# Reading the interface of a minibinder for a Moorena AAA-ATPase-like domain

The target is an AAA-ATPase-like domain-containing protein from an unclassified Moorena, possibly just one domain of it. Its site spans strands and the helices beside them.

Target sequence: MELLTWPEIWRIHQTDPSQAVIVLLNCLSIHPFTGSGFWGKVLSLIKTKLDSNPGLQADIDGFLQDGKSTAEDFRKVLGKLGAHNKFLVLLADDYDAVFRTHETYTEADMEAFLSECRSVAYFAEERQYLSMIVTSSRQSQSL

Starting 77-residue binder: MNKREAISVILEVTTDLKRNGKTPGLTAFMDFYSDGTVDIEVYLYTERYARFVKRALEEYIPDATIIRDGSILYVHN

Modelled complex:
């Protein structure tokens, strides 16, 4: 699986691993997919990389506490990483899972989630602490 | 171009332009199609950075169509 080999790709990209928090996510691991599930999984994976920063881990635990993690929670964590002279590298594979609606993840929920992702990528001041690569597989078809 | 190739090109280009791990971040959305083509949207921190990345991408993937809109690159290959 390509995610299992992504540490080699990170070695090419970054030479100072002490400042990078590297998170590898397969979106299919979020069952069933929801926006809050995505943000919660990302935050949980970030926490696992911060054993040297128990204060940051505690802050993340606060965001995970109610099971309703949000893009705003993610932005706050990015800001805290930046304050500690760190940045996030997020590799998200199988992002096509995001496009699969179901009873608790409607088309409106999907559109809101996609809008949140683009807002983080384009408008958030905290994007300066984020390197994110998101991959999906599509059939060759119009829209 | 396959997933590993696309990720490697984006990362290598940004590494060539790098600042020691404190380089302003990027976000890349990559859609891989069954006919072997890829669409990539790259969100970069500044327009200046996007201009550099576009020029470098043109060297790595000369057959790609690359359009810059401010700090965003749209790549089709």
């Amino acid at each position: 699986m390509e995610l299992l080999t992504w540490p080699e790709i990170w070695r090419i990209h970054q030479t100072d691993p002490s400042q990078a928090v590297i998170v590898l996510l397969n979106c299919l691991s979020i069952h069933p997919f929801t926006g809050s599930g995505f943000w919660g999984k990302v935050l949980s994976l970030i926490k696992t990389k911060l054993d040297s920063n128990p204060g940051l881990q505690a802050d993340i635990d606060g965001f995970l506490q109610d099971g309703k993690s949000t893009a705003e929670d993610f932005r706050k964590v990015l800001g805290k990483l930046g304050a500690h002279n760190k940045f996030l590298v997020l590799l998200a594979d199988d992002y096509d899972a995001v496009f699969r609606t179901h009873e608790t993840y409607t088309e409106a929920d999907m559109e809101a989630f996609l809008s949140e992702c683009r807002s983080v990528a384009y408008f958030a001041e905290e994007r300066q602490y984020l390197s994110m690569i998101v991959t999906s597989s599509r059939q060759s078809q119009s829209l | 171009m396959n997933k590993r190739e696309a990720i490697s090109v984006i990362l290598e280009v940004t590494t060539d332009l790098k600042r020691n791990g404190k380089t302003p971040g990027l976000t890349a959305f990559m859609d891989f199609y069954s006919d072997g083509t890829v669409d990539i949207e790259v969100y970069l921190y500044t327009e200046r950075y996007a201009r550099f990345v576009k020029r470098a991408l043109e060297e790595y993937i000369p057959d790609a169509t690359i359009i810059r809109d401010g700090s965003i690159l749209y790549v089709h290959n």

The binder's helix 1 lies against this site, while its strand 1 pairs with a target strand. All structures and outcomes here are computed, with no experiment behind them. Each mutant alters the binder and is compared with the baseline, the best design so far.

## Helix 1 and the loop after strand 1

What follows from Leu11→Ile in helix 1 and Ser34→Lys in the loop?

Result: The pair is predicted to be harmless, and the baseline stays. Ile11 keeps the packing on target Ile133 and trades target His13 for Ile9 and Ile12. Lys34 loses hydrogen bonds to target Arg138 and Ser140 with no evident net cost.

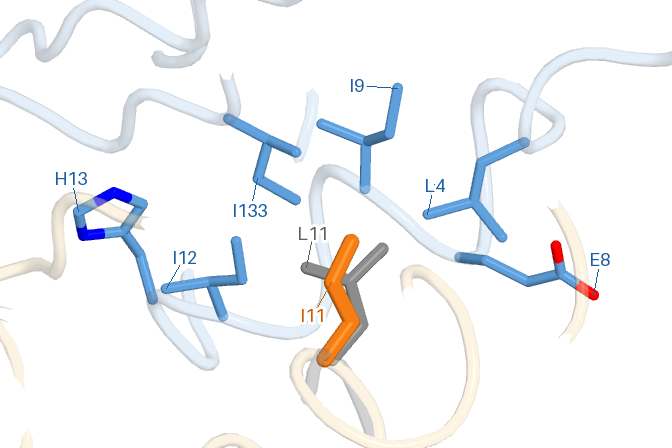
Leu11→Ile near target Ile9, Ile12, His13 and Ile133, with the old side chain gray, the new one orange and target residues blue. Dashes in these pictures mark polar contacts in a single prediction; a bond that most other predictions lack is treated as absent in the text.

How do Glu12→Asp and Thr15→Val, both in helix 1, fare?

Result: This mutant is predicted to be strongly helpful and becomes the baseline. Glu12 only grazed the target, whereas Asp12 forms a salt bridge with target Arg11. Val15 exchanges a hydrogen bond to the target's His13 backbone for packing on its Arg11 and Ile12. A nonpolar side chain plausibly suits that spot, though either mutation could contribute.

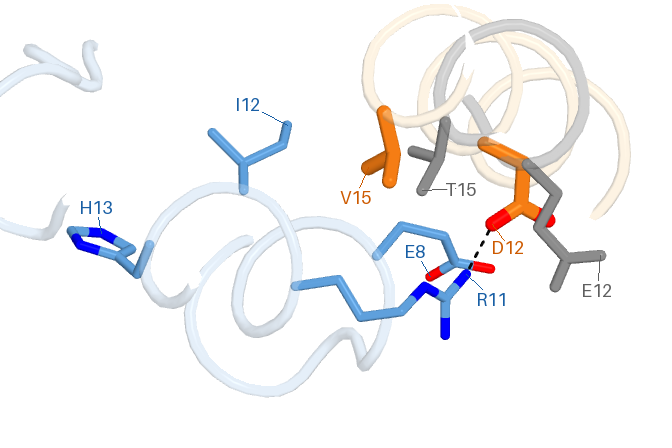
Glu12→Asp and Thr15→Val near target Glu8, Arg11, Ile12 and His13.

What about Asp12→Gln with Lys18→Tyr, in the same helix?

Result: These are predicted to be harmless, leaving the baseline in place. Gln12 reduces the salt bridge with target Arg11 to a hydrogen bond. Tyr18 keeps contact with target Thr15 and Gln19 and adds Asp16 and Phe87, perhaps compensating.

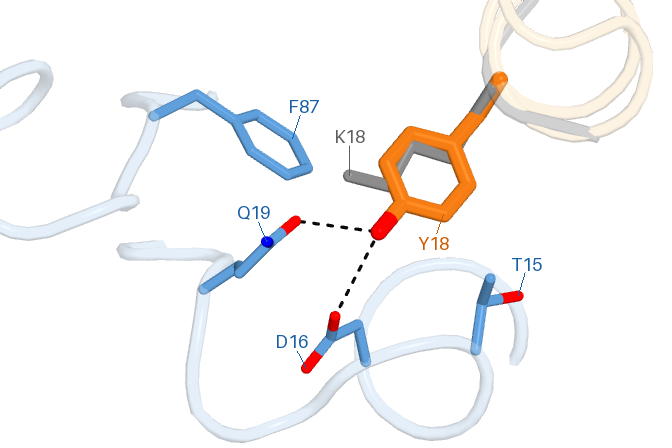
Lys18→Tyr near target Thr15, Asp16, Gln19 and Phe87.

## Strand 1 and the neighboring helix

What happens with Met30→His and Asp31→Tyr in strand 1?

Result: The combination is predicted to be very harmful. His30 preserves the backbone pairing but loses methionine's packing on target Ile133. Uncharged Tyr31 gives up the salt bridge to target Arg138 and a hydrogen bond to target Ser136. Both losses could matter.

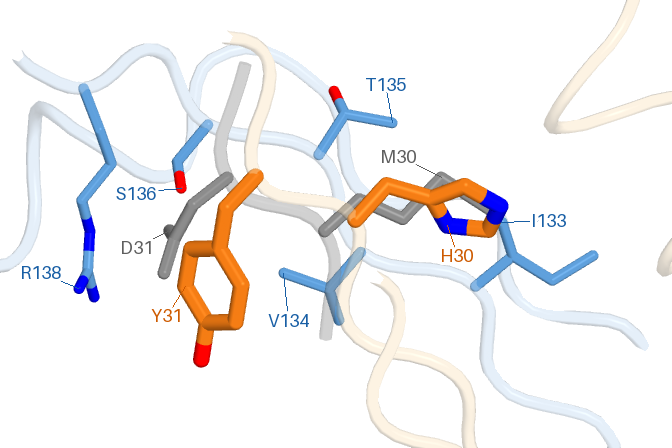
Met30→His and Asp31→Tyr near target Ile133, Thr135, Ser136 and Arg138.

How does the binder respond to Gly25→Ala, just before strand 1, and Phe29→Gly within it?

Result: The mutant is predicted to be harmful. Ala25 gains packing on target Gln128, but Gly29 has no ring to cover target Val134. Binder Ile7 and Leu11 also lose target Ile133. Flexible glycine may additionally loosen the strand.

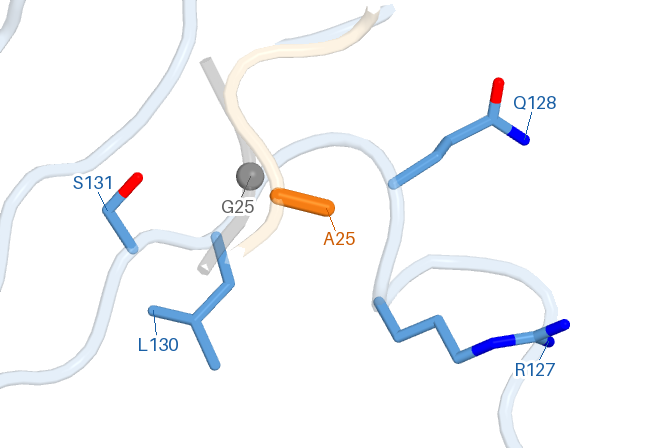
Gly25→Ala near target Arg127, Gln128, Leu130 and Ser131.

What do Leu26→Ile and Met30→Tyr do in strand 1?

Result: Together they are predicted to be severely harmful. Both positions retain their backbone hydrogen bonds, and Tyr30 still packs on target Ile133 and Thr135. The contacts do not explain the drop.

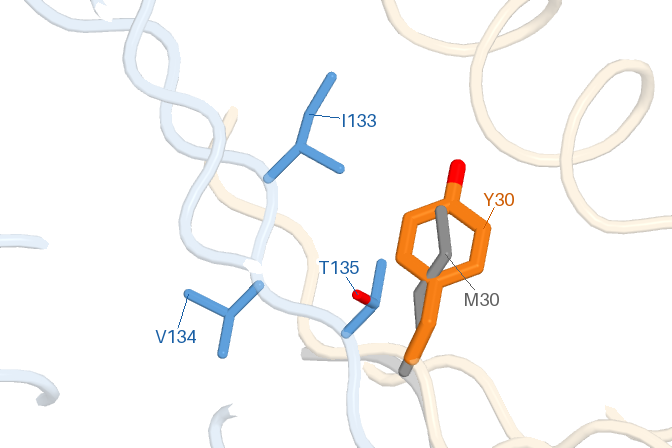
Met30→Tyr near target Ile133, Val134 and Thr135.

And Arg4→Met in helix 1 with Thr27→Trp in strand 1?

Result: This pairing is predicted to be very harmful. Met4 reaches target Leu4 and Ile9, where arginine had no steady contact. Trp27 adds target Cys117 and Leu130 to threonine's partners, Ala121 and Met132. However, binder Tyr43 and Tyr45 lose packing on target Ala121 and Gln128 respectively, suggesting that the bulky ring crowds its neighbors.

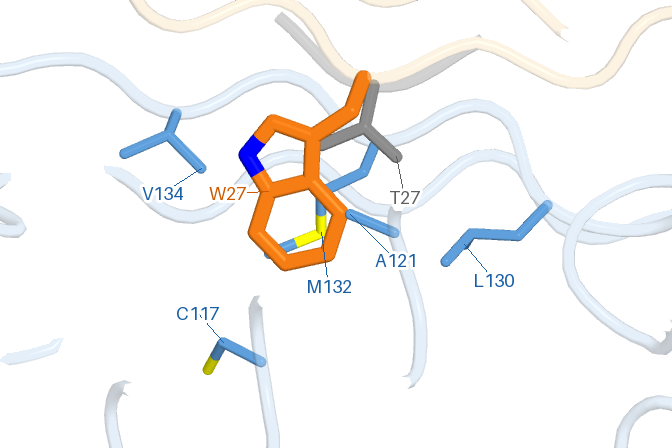
Thr27→Trp near target Cys117, Ala121, Leu130 and Met132.

What is the effect of Lys3→Arg in helix 1 and Ala28→Gly in strand 1?

Result: The mutant is predicted to be strongly harmful. Arg3 keeps the salt bridge to target Asp93 and adds a hydrogen bond to target Ser137, while Gly28 keeps its backbone pairing. Yet the binder shifts, and its Ile7 and Leu11 come off target Ile133. Either the larger cation or a more flexible strand could be responsible.

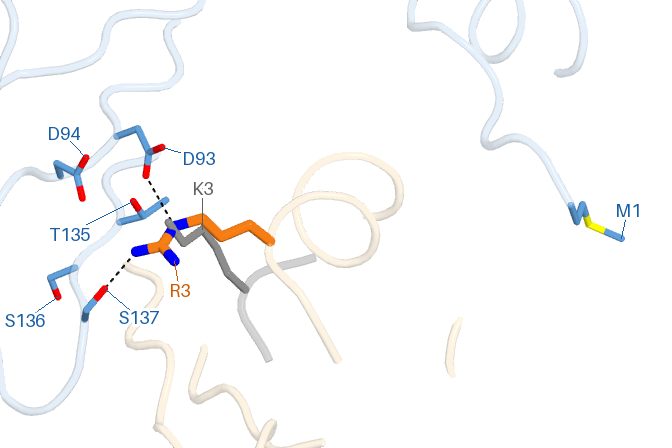
Lys3→Arg near target Asp93, Thr135 and Ser137.

How does Ile7→Val in helix 1 fare alongside Leu26→Ile?

Result: The two are predicted to be harmful. The shorter Val7 touches target Trp6 and Ile133 but loses target Leu91 and Thr135, possibly leaving the hydrophobic patch underfilled. Ile26 adds packing on target Ser131, but it also belongs to an earlier harmful pair and may share the blame.

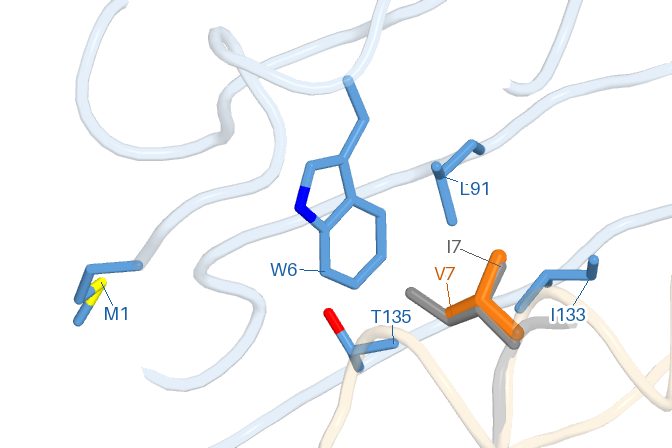
Ile7→Val near target Trp6, Leu91, Ile133 and Thr135.

## Helix and loop positions around the paired strand

What comes of Thr14→Ile in helix 1 and Lys22→Met in the following loop?

Result: This mutant is predicted to be helpful and becomes the baseline. Thr14 only brushed target Ser131, whereas Ile14 packs on it and on target Ile12. Position 22 has no steady contact either way, so added nonpolar packing is the likelier explanation, though untested alone. Binder Arg4 also gains a salt bridge to target Glu8.

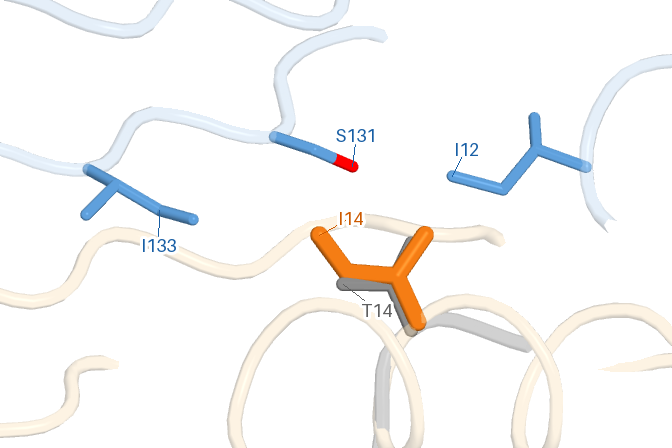
Thr14→Ile near target Ile12, Ser131 and Ile133.

What about Asp31→Tyr with the loop mutation Tyr45→Glu?

Result: The pair is predicted to be harmful. Tyr31 again forfeits the salt bridge with target Arg138. Glu45 keeps contact with target Gln128 but loses the hydrogen bond to target Glu125, a like charge, and the packing on target Arg127.

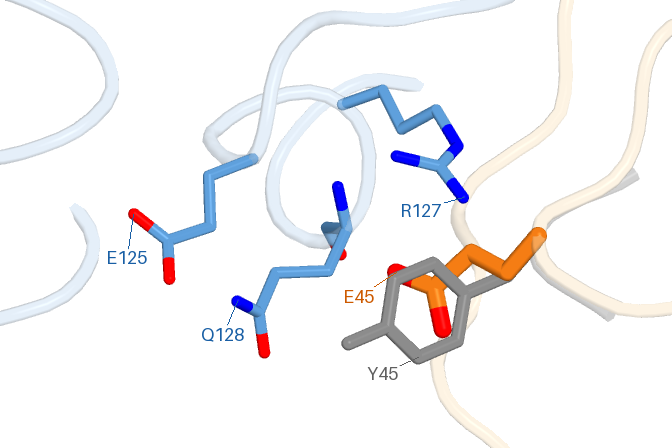
Tyr45→Glu near target Glu125, Arg127 and Gln128.

What follows from Asp12→Glu in helix 1 and Glu58→Arg in helix 2?

Result: These are predicted to be harmless, and the baseline is unchanged. Neither new residue contacts the target steadily. Position 12 loses its salt bridge to target Arg11 but also escapes the like charge of target Glu8. This suggests that Val15 supplied much of the earlier gain.

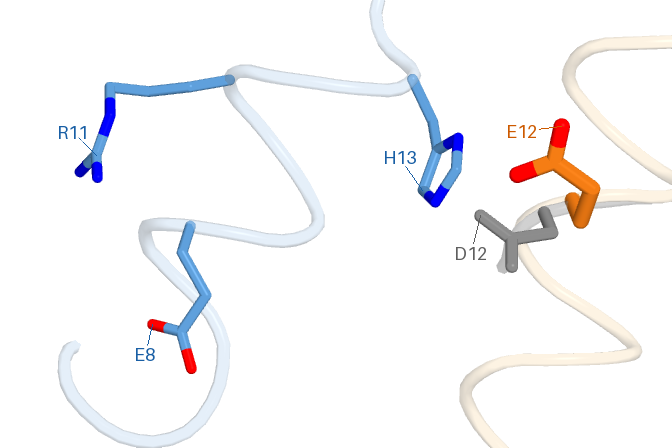
Asp12→Glu near target Glu8, Arg11 and His13.

How does Leu11→Tyr in helix 1 combine with Asp31→Tyr?

Result: The combination is predicted to be harmful. Tyr11 retains leucine's packing on target Trp6, Ile9 and Ile133 but loses target Glu8. Tyr31 once more lacks the bridge to target Arg138. All three mutants carrying it fare poorly, which implicates it without isolating it.

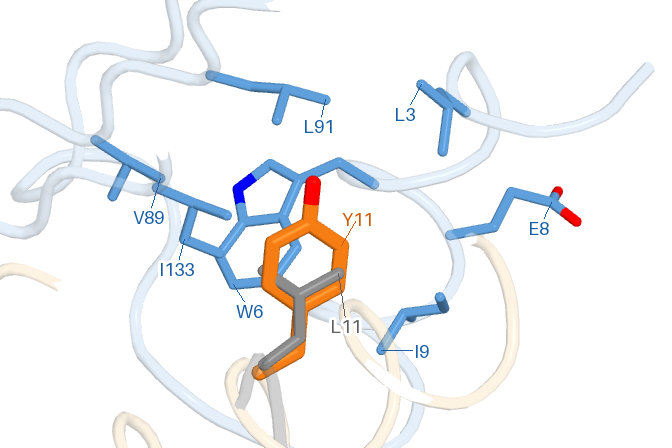
Leu11→Tyr near target Trp6, Glu8, Ile9 and Ile133.

## Along helix 1 and the start of strand 1

What do Arg19→Gln in helix 1 and Leu26→Phe in strand 1 do?

Result: They are predicted to be harmful. Position 19 loses only a glancing contact with target Thr15. Phe26 keeps the backbone pairing and adds packing on target Ser131, but binder Ile7 loses target Met1 and Ile133. The ring may disturb how the helix sits.

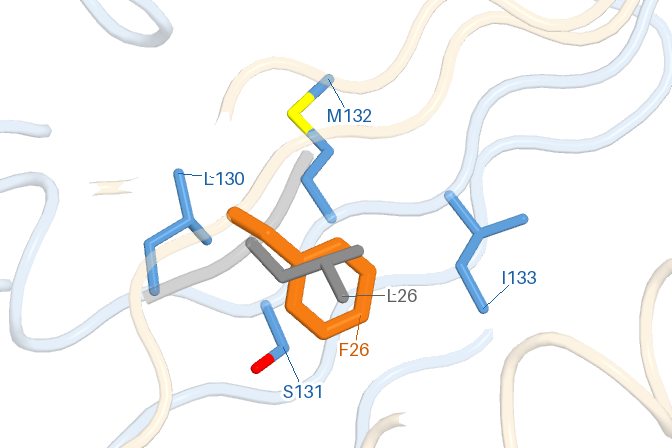
Leu26→Phe near target Leu130, Ser131, Met132 and Ile133.

What happens with Lys3→Asn and Lys18→Asn, near opposite ends of helix 1?

Result: This mutant is predicted to be severely harmful. Lys3 formed a salt bridge with target Asp93, and Lys18 with target Asp16. The short, neutral asparagines hardly reach either, and packing on target Met1 and Phe87 fades too. Since Tyr18 was tolerated in an earlier baseline, position 3 may matter more.

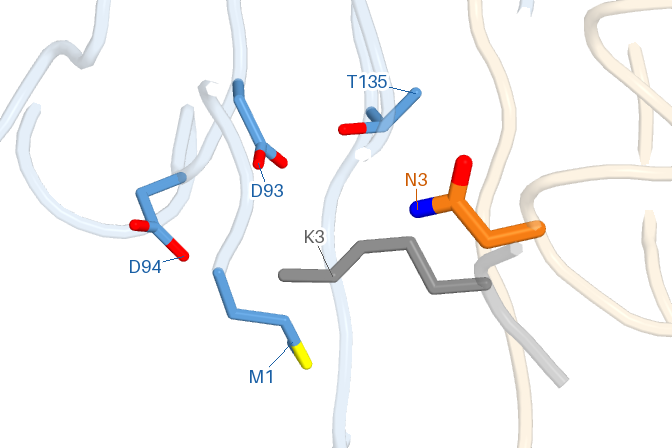
Lys3→Asn near target Met1, Asp93 and Thr135.

How do Leu26→His and Phe29→Lys fare in strand 1?

Result: The pair is predicted to be harmful. His26 keeps the backbone pairing, while Lys29 holds target Val134 but loses target Ala121. Binder Ile7 and Leu11 again leave target Ile133. Polar side chains probably suit these nonpolar surroundings poorly.

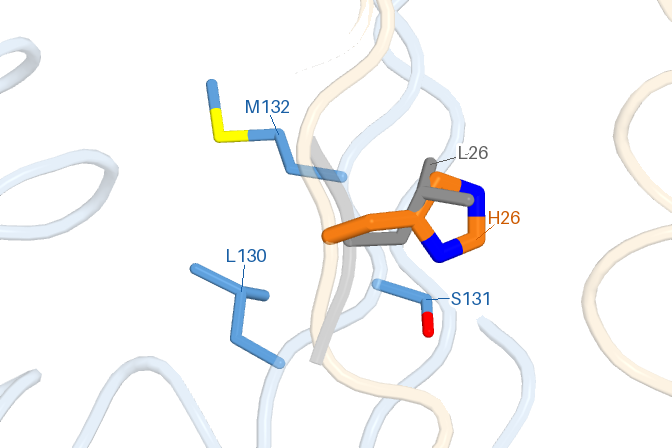
Leu26→His near target Leu130, Ser131 and Met132.

What is the effect of Arg4→Met with Asp12→His in helix 1?

Result: Together they are predicted to be harmless, so the baseline stays. Met4 still packs on target Trp6 but drops the salt bridge to target Glu8. His12 trades the bridge with target Arg11 for a hydrogen bond and packing with that glutamate. Tolerance of Met4 here points toward Trp27 as the earlier problem.

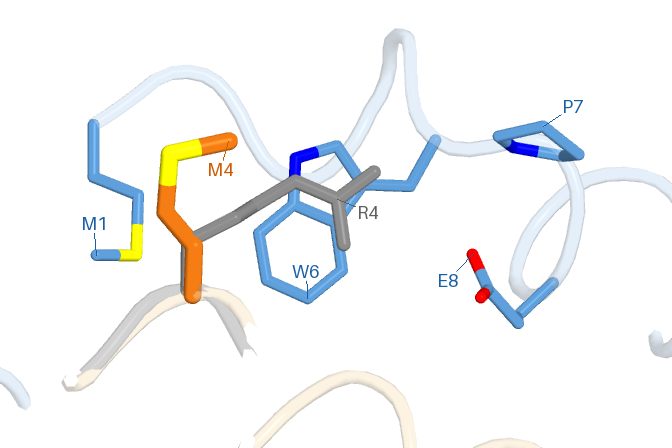
Arg4→Met near target Met1, Trp6, Pro7 and Glu8.

What comes of Lys3→Tyr and Ile7→Asp, a helical turn apart?

Result: The mutant is predicted to be harmful. Tyr3 loses the salt bridge to target Asp93. Ile7 packed on target Met1, Trp6, Leu91, Ile133 and Thr135, whereas Asp7 makes only faint contacts. A carboxylate is likely a poor match for this hydrophobic patch.

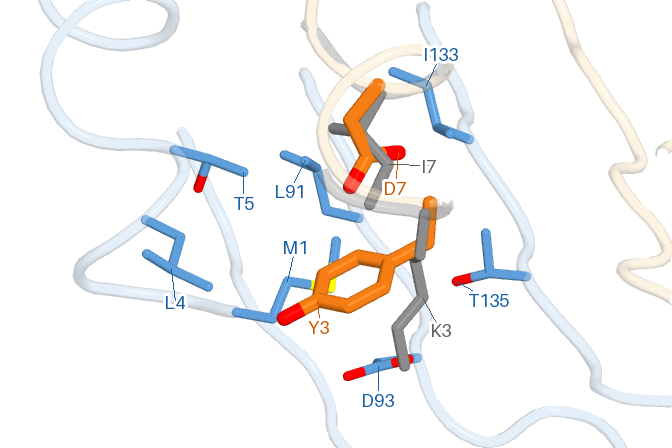
Lys3→Tyr and Ile7→Asp near target Met1, Leu91, Asp93, Ile133 and Thr135.

## What this target wants

The best design carries Glu12→Asp, Thr14→Ile, Thr15→Val and Lys22→Met. It is predicted to be far better than the start, with a confidently modelled interface.

Final sequence: MNKREAISVILDVIVDLKRNGMTPGLTAFMDFYSDGTVDIEVYLYTERYARFVKRALEEYIPDATIIRDGSILYVHN

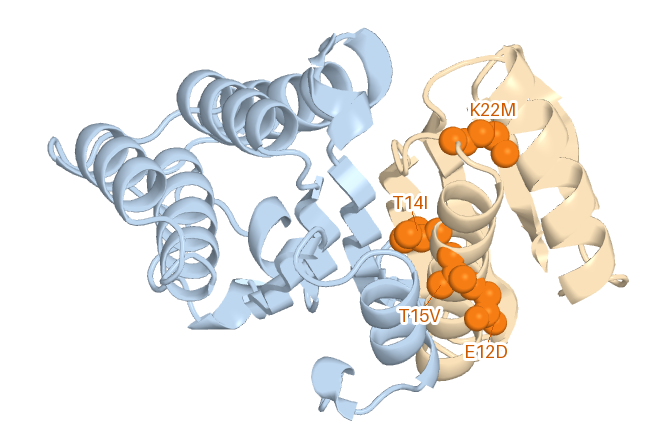
The final complex, with the target pale blue, the binder pale orange and side chains that differ from the start as orange spheres.

Because every mutant changes two residues, single-position preferences are inferences. The predictions favor a binder strand, residues 26 to 34, paired with target Leu130 to Arg138. Along it they favor Leu26, compact Thr27 and Ala28, and nonpolar Phe29 and Met30. Beside it, binder Tyr43 and Tyr45 cover target Ala121, Tyr122, Arg127 and Gln128.

On helix 1, they favor aliphatic side chains: Ile7 and leucine or isoleucine at 11 against target Ile133, with Ile14 and Val15 against target Ile12. The charge pairs most worth keeping appear to be binder Lys3 with target Asp93 and binder Asp31 with target Arg138. Binder positions 4 and 12 look more permissive.

The predictions argue against glycine in the paired strand, larger rings at binder positions 26, 27, 30 or 31, and a shorter or charged side chain at position 7.